# A nanobody against a tail assembly protein from Vibrionaceae

The target was a Vibrionaceae protein containing a tail assembly protein G domain; the sequence used may cover only one domain.

Target sequence: MPYLKTETIYLGKTPFVLSEYTAHDRILDMEYALKRGDAPKIDPDAPHEERVDNAVERENYHLELMAHSLALSLLHCKENNFPTRNIDAIQSDIRQNWPNNAINLAFQILRELNKPMTIDQLKTPPSEPEEPITLEKS

Starting nanobody (VHH): QVQLVETGGGLVQAGGSLRLSCATSGFISGSALVGWYRQAPGKERELVASILGFLPMDYADSVKGRFTISRDNAKNTISLEMNSLKPDDTAVYYCNILSPSKGGTDNWGQGTQVTVSS

Co-folded model of the target and the binder:
């Protein structure tokens, strides 16, 4: 990944390397979100059971999108320890095995990595690598 | 039945900030959906922000990046920090707790008025 900014995070003792997106990754992420569609609509006046079912569906919707976005990033580093190395398998492993707080914090880190470069940043080499980030389990 | 009391509303100029608080009379389950909703005059009630369990789940598109929901289990409170307020944020804000169990609670507060002047 010679062209991509990275951040190392820890889930317990296990390191994971997040990278910024390639241009192709951005297209794949957009395509996934479009295919998944809009979040389920919220009706505050619906019966209790419908509101509960809707809340579960919305949570799953958000987890699917975040896990897919993370999988696109995590696939770039071959040393990232996943049982099977393809996008769908990595997305599923994140959803099944990562603490919910770790998913949310990792997604925030990914958004920071993907912030647009300025012209000045492109002309100037980075000074030092960023230090690893440790994510706490809940 | 858990009672909910909203505080922190008021009149503020556009660009200002407010912090709403929802005090609950009893324990809130770790599996409950807690949230802030708002209703402007002549409009339907809409979701502003929600927490499922311990982490934020939803934000309305119109408030993303400006509002932050949080839950303090030790104090049995749910808070909404509102920054960069706009006149369109003017509404009565309601706190809600939805328990997921069959026959569980679906409790609303009385609401607190937020008015953002231009």

The site was largely helical. A target loop bearing Ile42, Pro44 and Asp45 led into a stretch of mixed charged and nonpolar residues from His48 to His62, joined by another helical segment from Asn100 to Gln108.

The starting nanobody could not be placed reliably on the target. Each trial was compared with the best design so far, called the working design, and numbering runs sequentially along each chain. All structures and effects on binding were computed, not measured, and may be mistaken.

## Trial 1: Leu33→Lys

Leu33→Lys, in the binder's CDR1, was predicted to diminish binding. It exchanged a hydrocarbon side chain for a positive charge, but neither version had dependable contacts to explain the result.

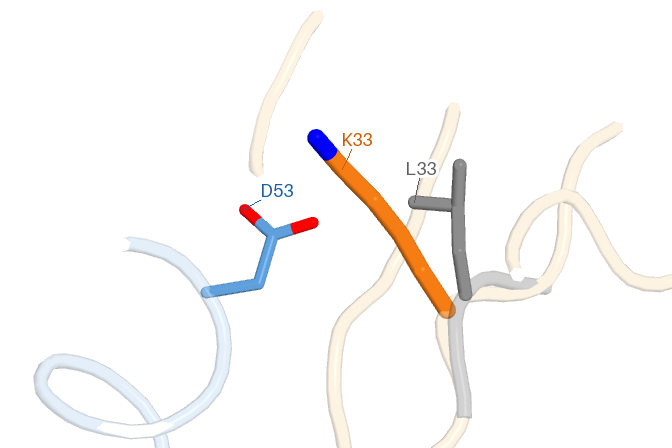
Leu33→Lys near target Asp53, with the earlier binder laid onto the new pose (old side chain gray, new orange, target blue). Dashes in these pictures mark polar contacts in a single prediction; only those that persist from model to model count as bonds in the text.

## Trial 2: Asp58→Ser and Pro100→Arg

With Asp58→Ser in CDR2 and Pro100→Arg in CDR3, computed binding went down. The binder became more positive, and its placement stayed uncertain.

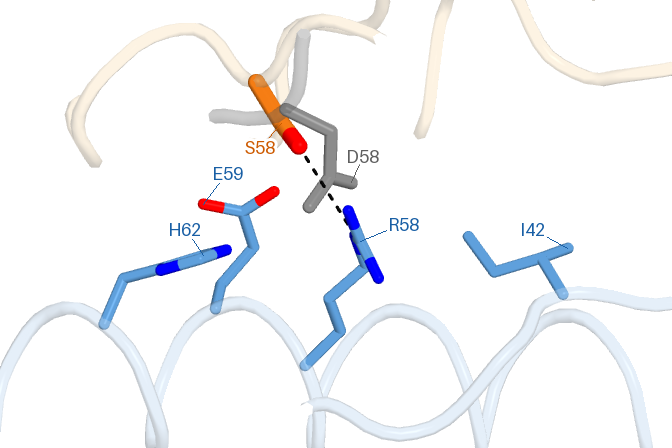
Asp58→Ser with target Ile42, Arg58, Glu59 and His62.

## Trial 3: Leu98→Gln and Pro100→Leu

Pairing Leu98→Gln with Pro100→Leu lowered predicted binding. CDR3 gained a polar amide and lost proline's backbone constraint without finding a clear docking position.

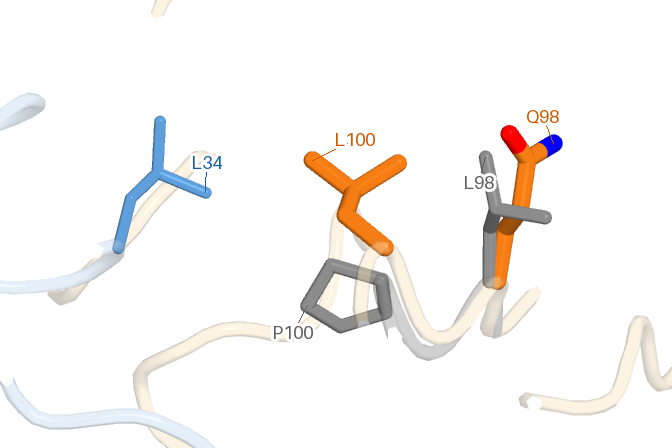
Leu98→Gln and Pro100→Leu with target Leu34, the earlier binder overlaid on the new pose.

## Trial 4: Leu33→Ile and Asp106→Ser

Leu33→Ile and Asp106→Ser together sent computed binding down. One moved a side-chain branch in CDR1 and the other removed a charge from CDR3; no trustworthy interface emerged.

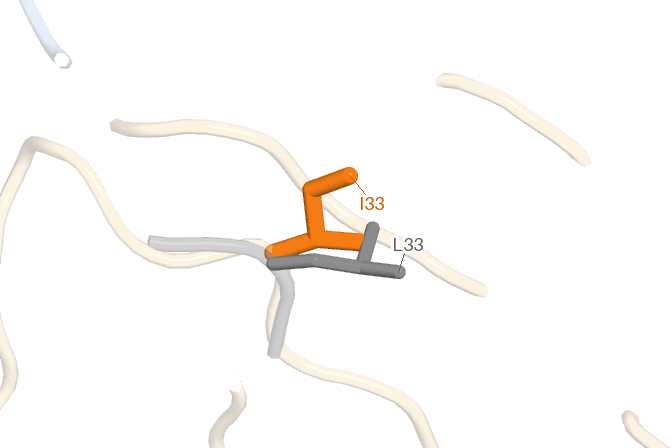
Leu33→Ile, with the earlier binder overlaid on the new pose.

## Trial 5: Ser101→Thr

The single replacement Ser101→Thr was predicted to diminish binding. It added only a methyl group to CDR3, and the uncertain structures offered no explanation.

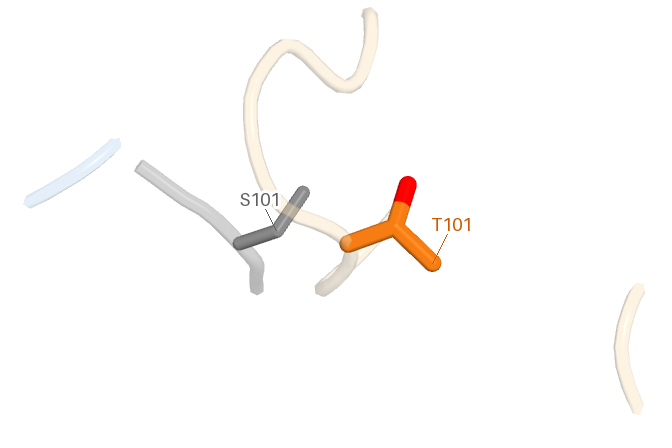
Ser101→Thr, with no target residue near enough to draw.

## Trial 6: Leu33→Tyr and Asp58→Ser

When Leu33→Tyr accompanied Asp58→Ser, computed binding fell. With the pose unresolved, neither the added ring nor the lost charge could be blamed.

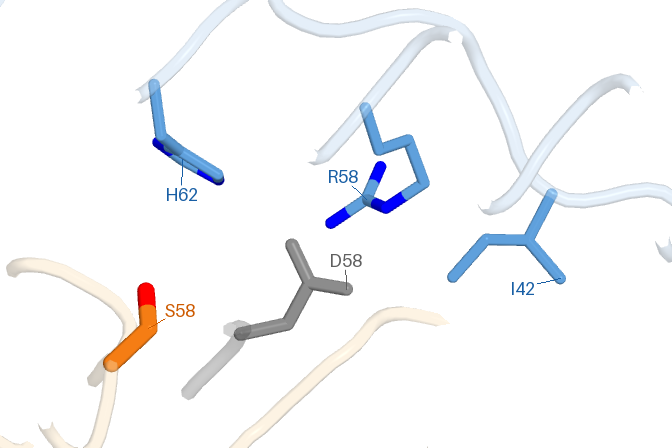
Asp58→Ser beside target Ile42, Arg58 and His62.

## Trial 7: Pro56→Ile, Leu98→Lys and Asp106→Glu

Combining Pro56→Ile, Leu98→Lys and Asp106→Glu diminished predicted binding. CDR2 lost a proline, while CDR3 gained a positive charge and a longer acid. Docking remained doubtful.

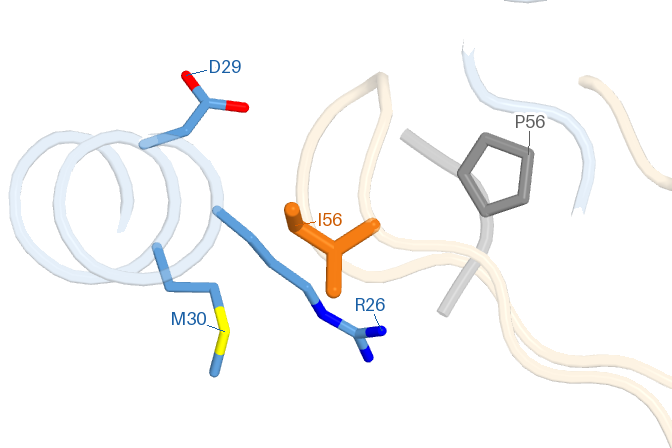
Pro56→Ile with target Arg26, Asp29 and Met30, the earlier binder overlaid on the new pose.

## Trial 8: Asn96→Gln and Leu98→Gln

After Asn96→Gln and Leu98→Gln in CDR3, computed binding went down, again without interpretable contacts. The starting sequence remained the working design.

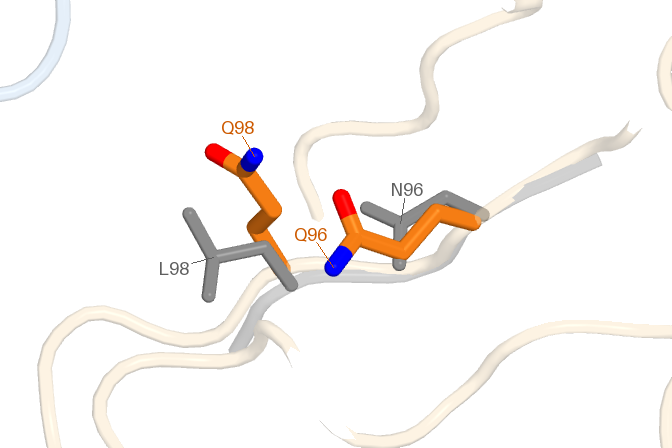
Asn96→Gln and Leu98→Gln, with the earlier binder overlaid on the new pose.

## Trial 9: Leu55→Phe, Ser99→Lys and Lys102→Arg

Leu55→Phe, Ser99→Lys and Lys102→Arg were together predicted to boost binding greatly, and a credible pose appeared. In CDR2, Phe55 lay against target Asn101, Asn104 and Leu105. In CDR3, Lys99 made a backbone hydrogen bond to target His48, while Arg102 rested against target Glu49 and formed salt bridges with it and Asp53.

A phenyl ring offers a broader packing face than leucine, and arginine's guanidinium can span acids one helical turn apart. Either may have anchored the binder, although this trial could not apportion the gain. All three replacements entered the working design.

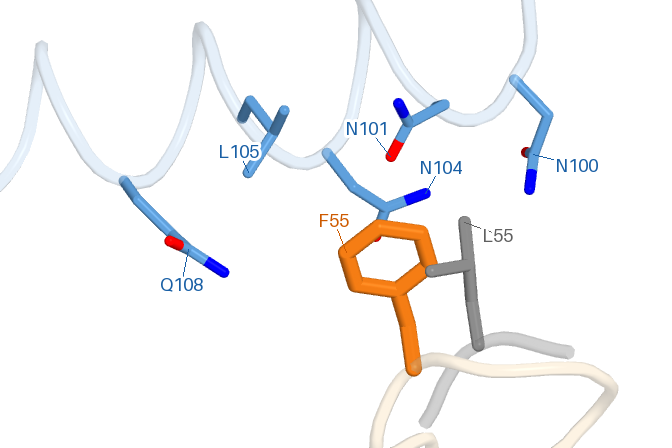
Leu55→Phe with target Asn100, Asn101, Asn104, Leu105 and Gln108.

## Trial 10: Phe55→Tyr, Ser101→Gly and Gly103→Ser

With Phe55→Tyr, Ser101→Gly and Gly103→Ser, computed binding dropped sharply. Previously, binder Phe55 had covered the target patch around Leu105, and binder Ser101 and Gly103 had made backbone hydrogen bonds to target His48 and Glu49, respectively.

The variant could not be placed reliably and was discarded. The added ring hydroxyl may have fitted poorly, or relocating a glycine may have reshaped CDR3.

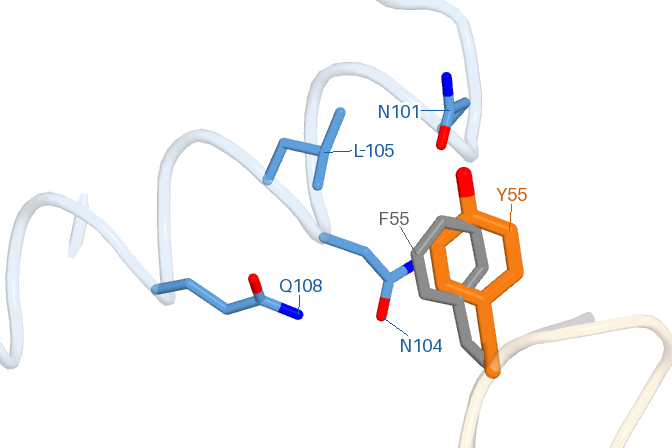
Phe55→Tyr superimposed on the earlier pose, with target Asn101, Asn104, Leu105 and Gln108.

## Trial 11: Met57→Trp and Gly104→Asn

Met57→Trp in CDR2 and Gly104→Asn in CDR3 were predicted to diminish binding greatly. Met57 had nestled against target Arg58, Glu59 and His62, with a backbone hydrogen bond to the histidine, while Gly104 had grazed target His48 and Glu49. Both replacements added bulk, so crowding might explain why the pose became uncertain. Neither was kept.

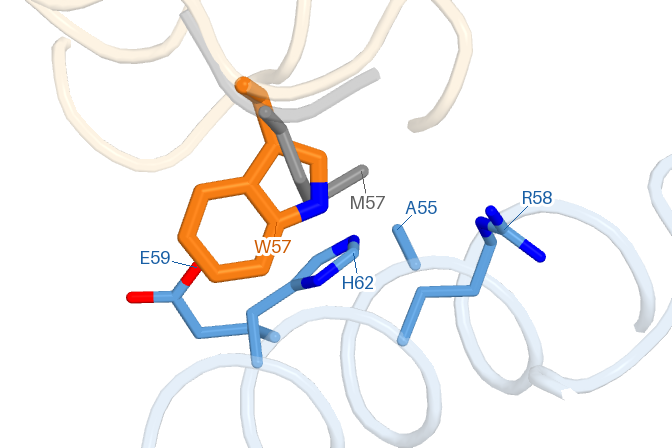
Met57→Trp superimposed on the earlier pose, with target Ala55, Arg58, Glu59 and His62.

## Trial 12: Lys99→Phe and Pro100→Val

Following Lys99→Phe and Pro100→Val in CDR3, computed binding went up. Where Lys99 had made a backbone hydrogen bond to target His48, Phe99 only brushed His48 and Val52. Val100 kept proline's light contact with target Val52 and added one with Val56. Elsewhere, binder Arg102 lost its packing against Glu49 but retained its salt bridges.

These contacts did not readily explain the gain, though a better-suited loop shape was possible. Both replacements were carried forward.

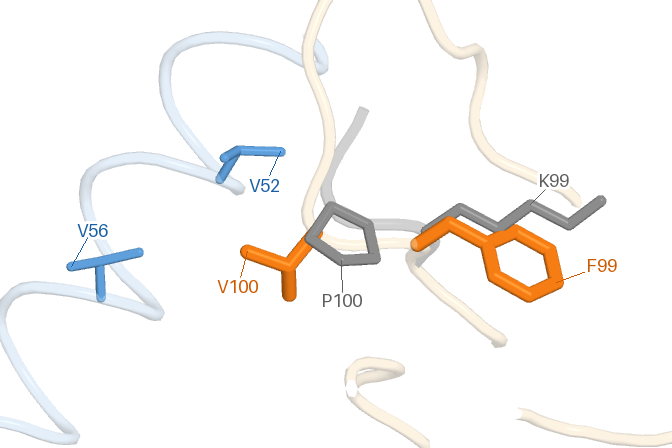
Lys99→Phe and Pro100→Val with target Val52 and Val56.

## Trial 13: Ser101→Ile

Ser101→Ile was predicted to boost binding. In the working design, this CDR3 serine now only skimmed target His48 and Val52; with isoleucine, the backbone hydrogen bond to His48 returned. The side chain may therefore have helped indirectly, by positioning the loop. Threonine, also β-branched, had lowered computed binding in the starting sequence, so any benefit probably depended on the surrounding replacements or on isoleucine's larger, nonpolar side chain. Ile101 was retained.

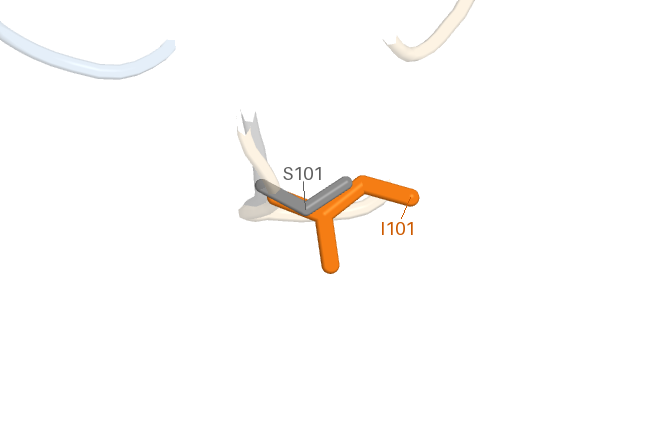
Ser101→Ile, with no target residue near enough to draw.

## Trial 14: Arg102→Phe

Arg102→Phe drove computed binding steeply down. Arginine had bridged target Glu49 and Asp53, whereas the variant had no dependable pose. An uncharged ring cannot form salt bridges, which suggested that charge pairing helped hold CDR3 in place. The working design kept arginine.

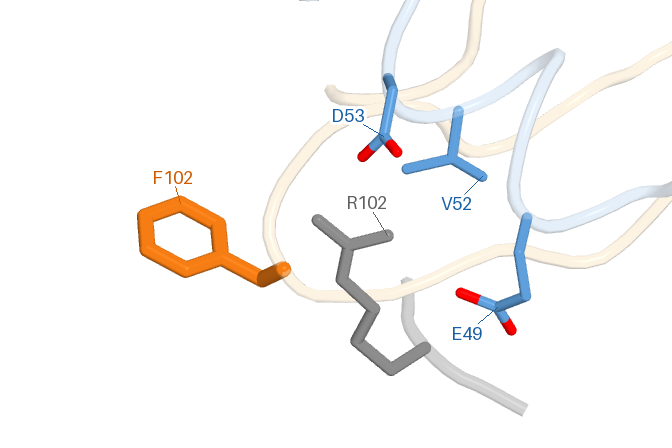
Arg102→Phe superimposed on the earlier pose, with target Glu49, Val52 and Asp53.

## Trial 15: Leu98→Asn

Leu98→Asn brought a large fall in predicted binding and left the docking uncertain. This CDR3 leucine had fitted against target His48, Arg51 and Val52. A shorter, polar amide probably could not replace its nonpolar packing, and leucine stayed.

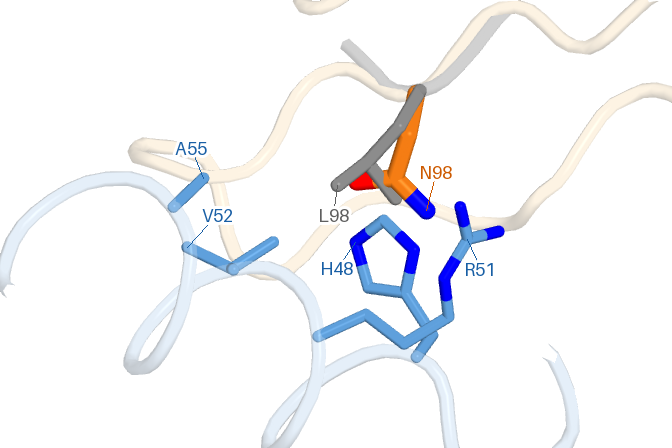
Leu98→Asn superimposed on the earlier pose, with target His48, Arg51, Val52 and Ala55.

## Trial 16: Phe55→Asn

Phe55→Asn was predicted to diminish binding greatly. Of the ring's target partners, Asn101, Asn104 and Leu105, the smaller side chain packed only against Asn104. A salt bridge from binder framework Arg45 to target Asp45 also disappeared, suggesting that the ring influenced how the whole nanobody sat. Phenylalanine was retained.

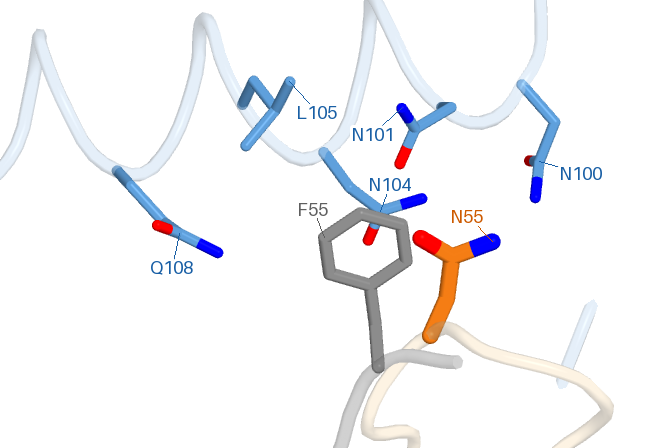
Phe55→Asn with target Asn100, Asn101, Asn104, Leu105 and Gln108.

## The resulting design

The best design came from trial 13 and differed from the start by Leu55→Phe, Ser99→Phe, Pro100→Val, Ser101→Ile and Lys102→Arg. Its predicted binding was far better, although confidence in the modelled interface was only moderate.

Final sequence: QVQLVETGGGLVQAGGSLRLSCATSGFISGSALVGWYRQAPGKERELVASILGFFPMDYADSVKGRFTISRDNAKNTISLEMNSLKPDDTAVYYCNILFVIRGGTDNWGQGTQVTVSS

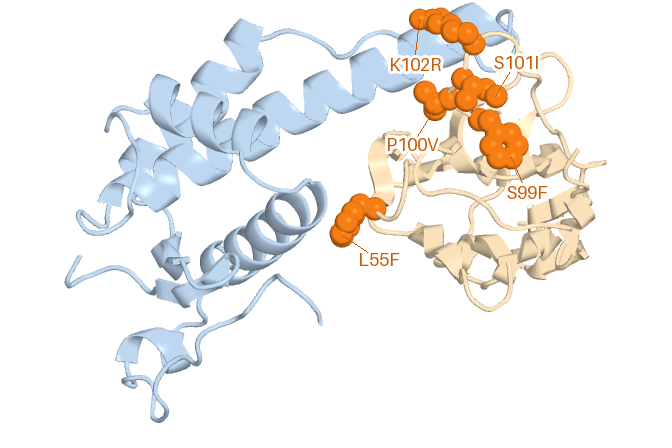
The final complex, with the target pale blue, the binder pale orange and side chains that differ from the start as orange spheres.

## What this target wants from a binder

The predictions favored three binder side chains, each tested by a single replacement: an aromatic Phe55 against target Asn101, Asn104 and Leu105; a nonpolar Leu98 against His48, Arg51 and Val52; and a positive Arg102 facing Glu49 and Asp53. In that setting they also preferred Ile101 and, as a pair, Phe99 and Val100.

Other contacts supported the modelled interface, though their separate contributions were unknown. Binder Asp58 and Asp106 paired with target Arg58 and Arg51, respectively, and binder Met57 lay against target Arg58 and Glu59. Framework Tyr37, Arg45, Leu47 and Trp108 covered the target loop around Pro44.

The predictions argued against small polar residues at binder positions 55 and 98, and against an uncharged ring at 102. Less certainly, because those replacements came in groups, they favored avoiding extra bulk at 57 and keeping Gly103 and Gly104, where CDR3 made backbone hydrogen bonds to the target helix.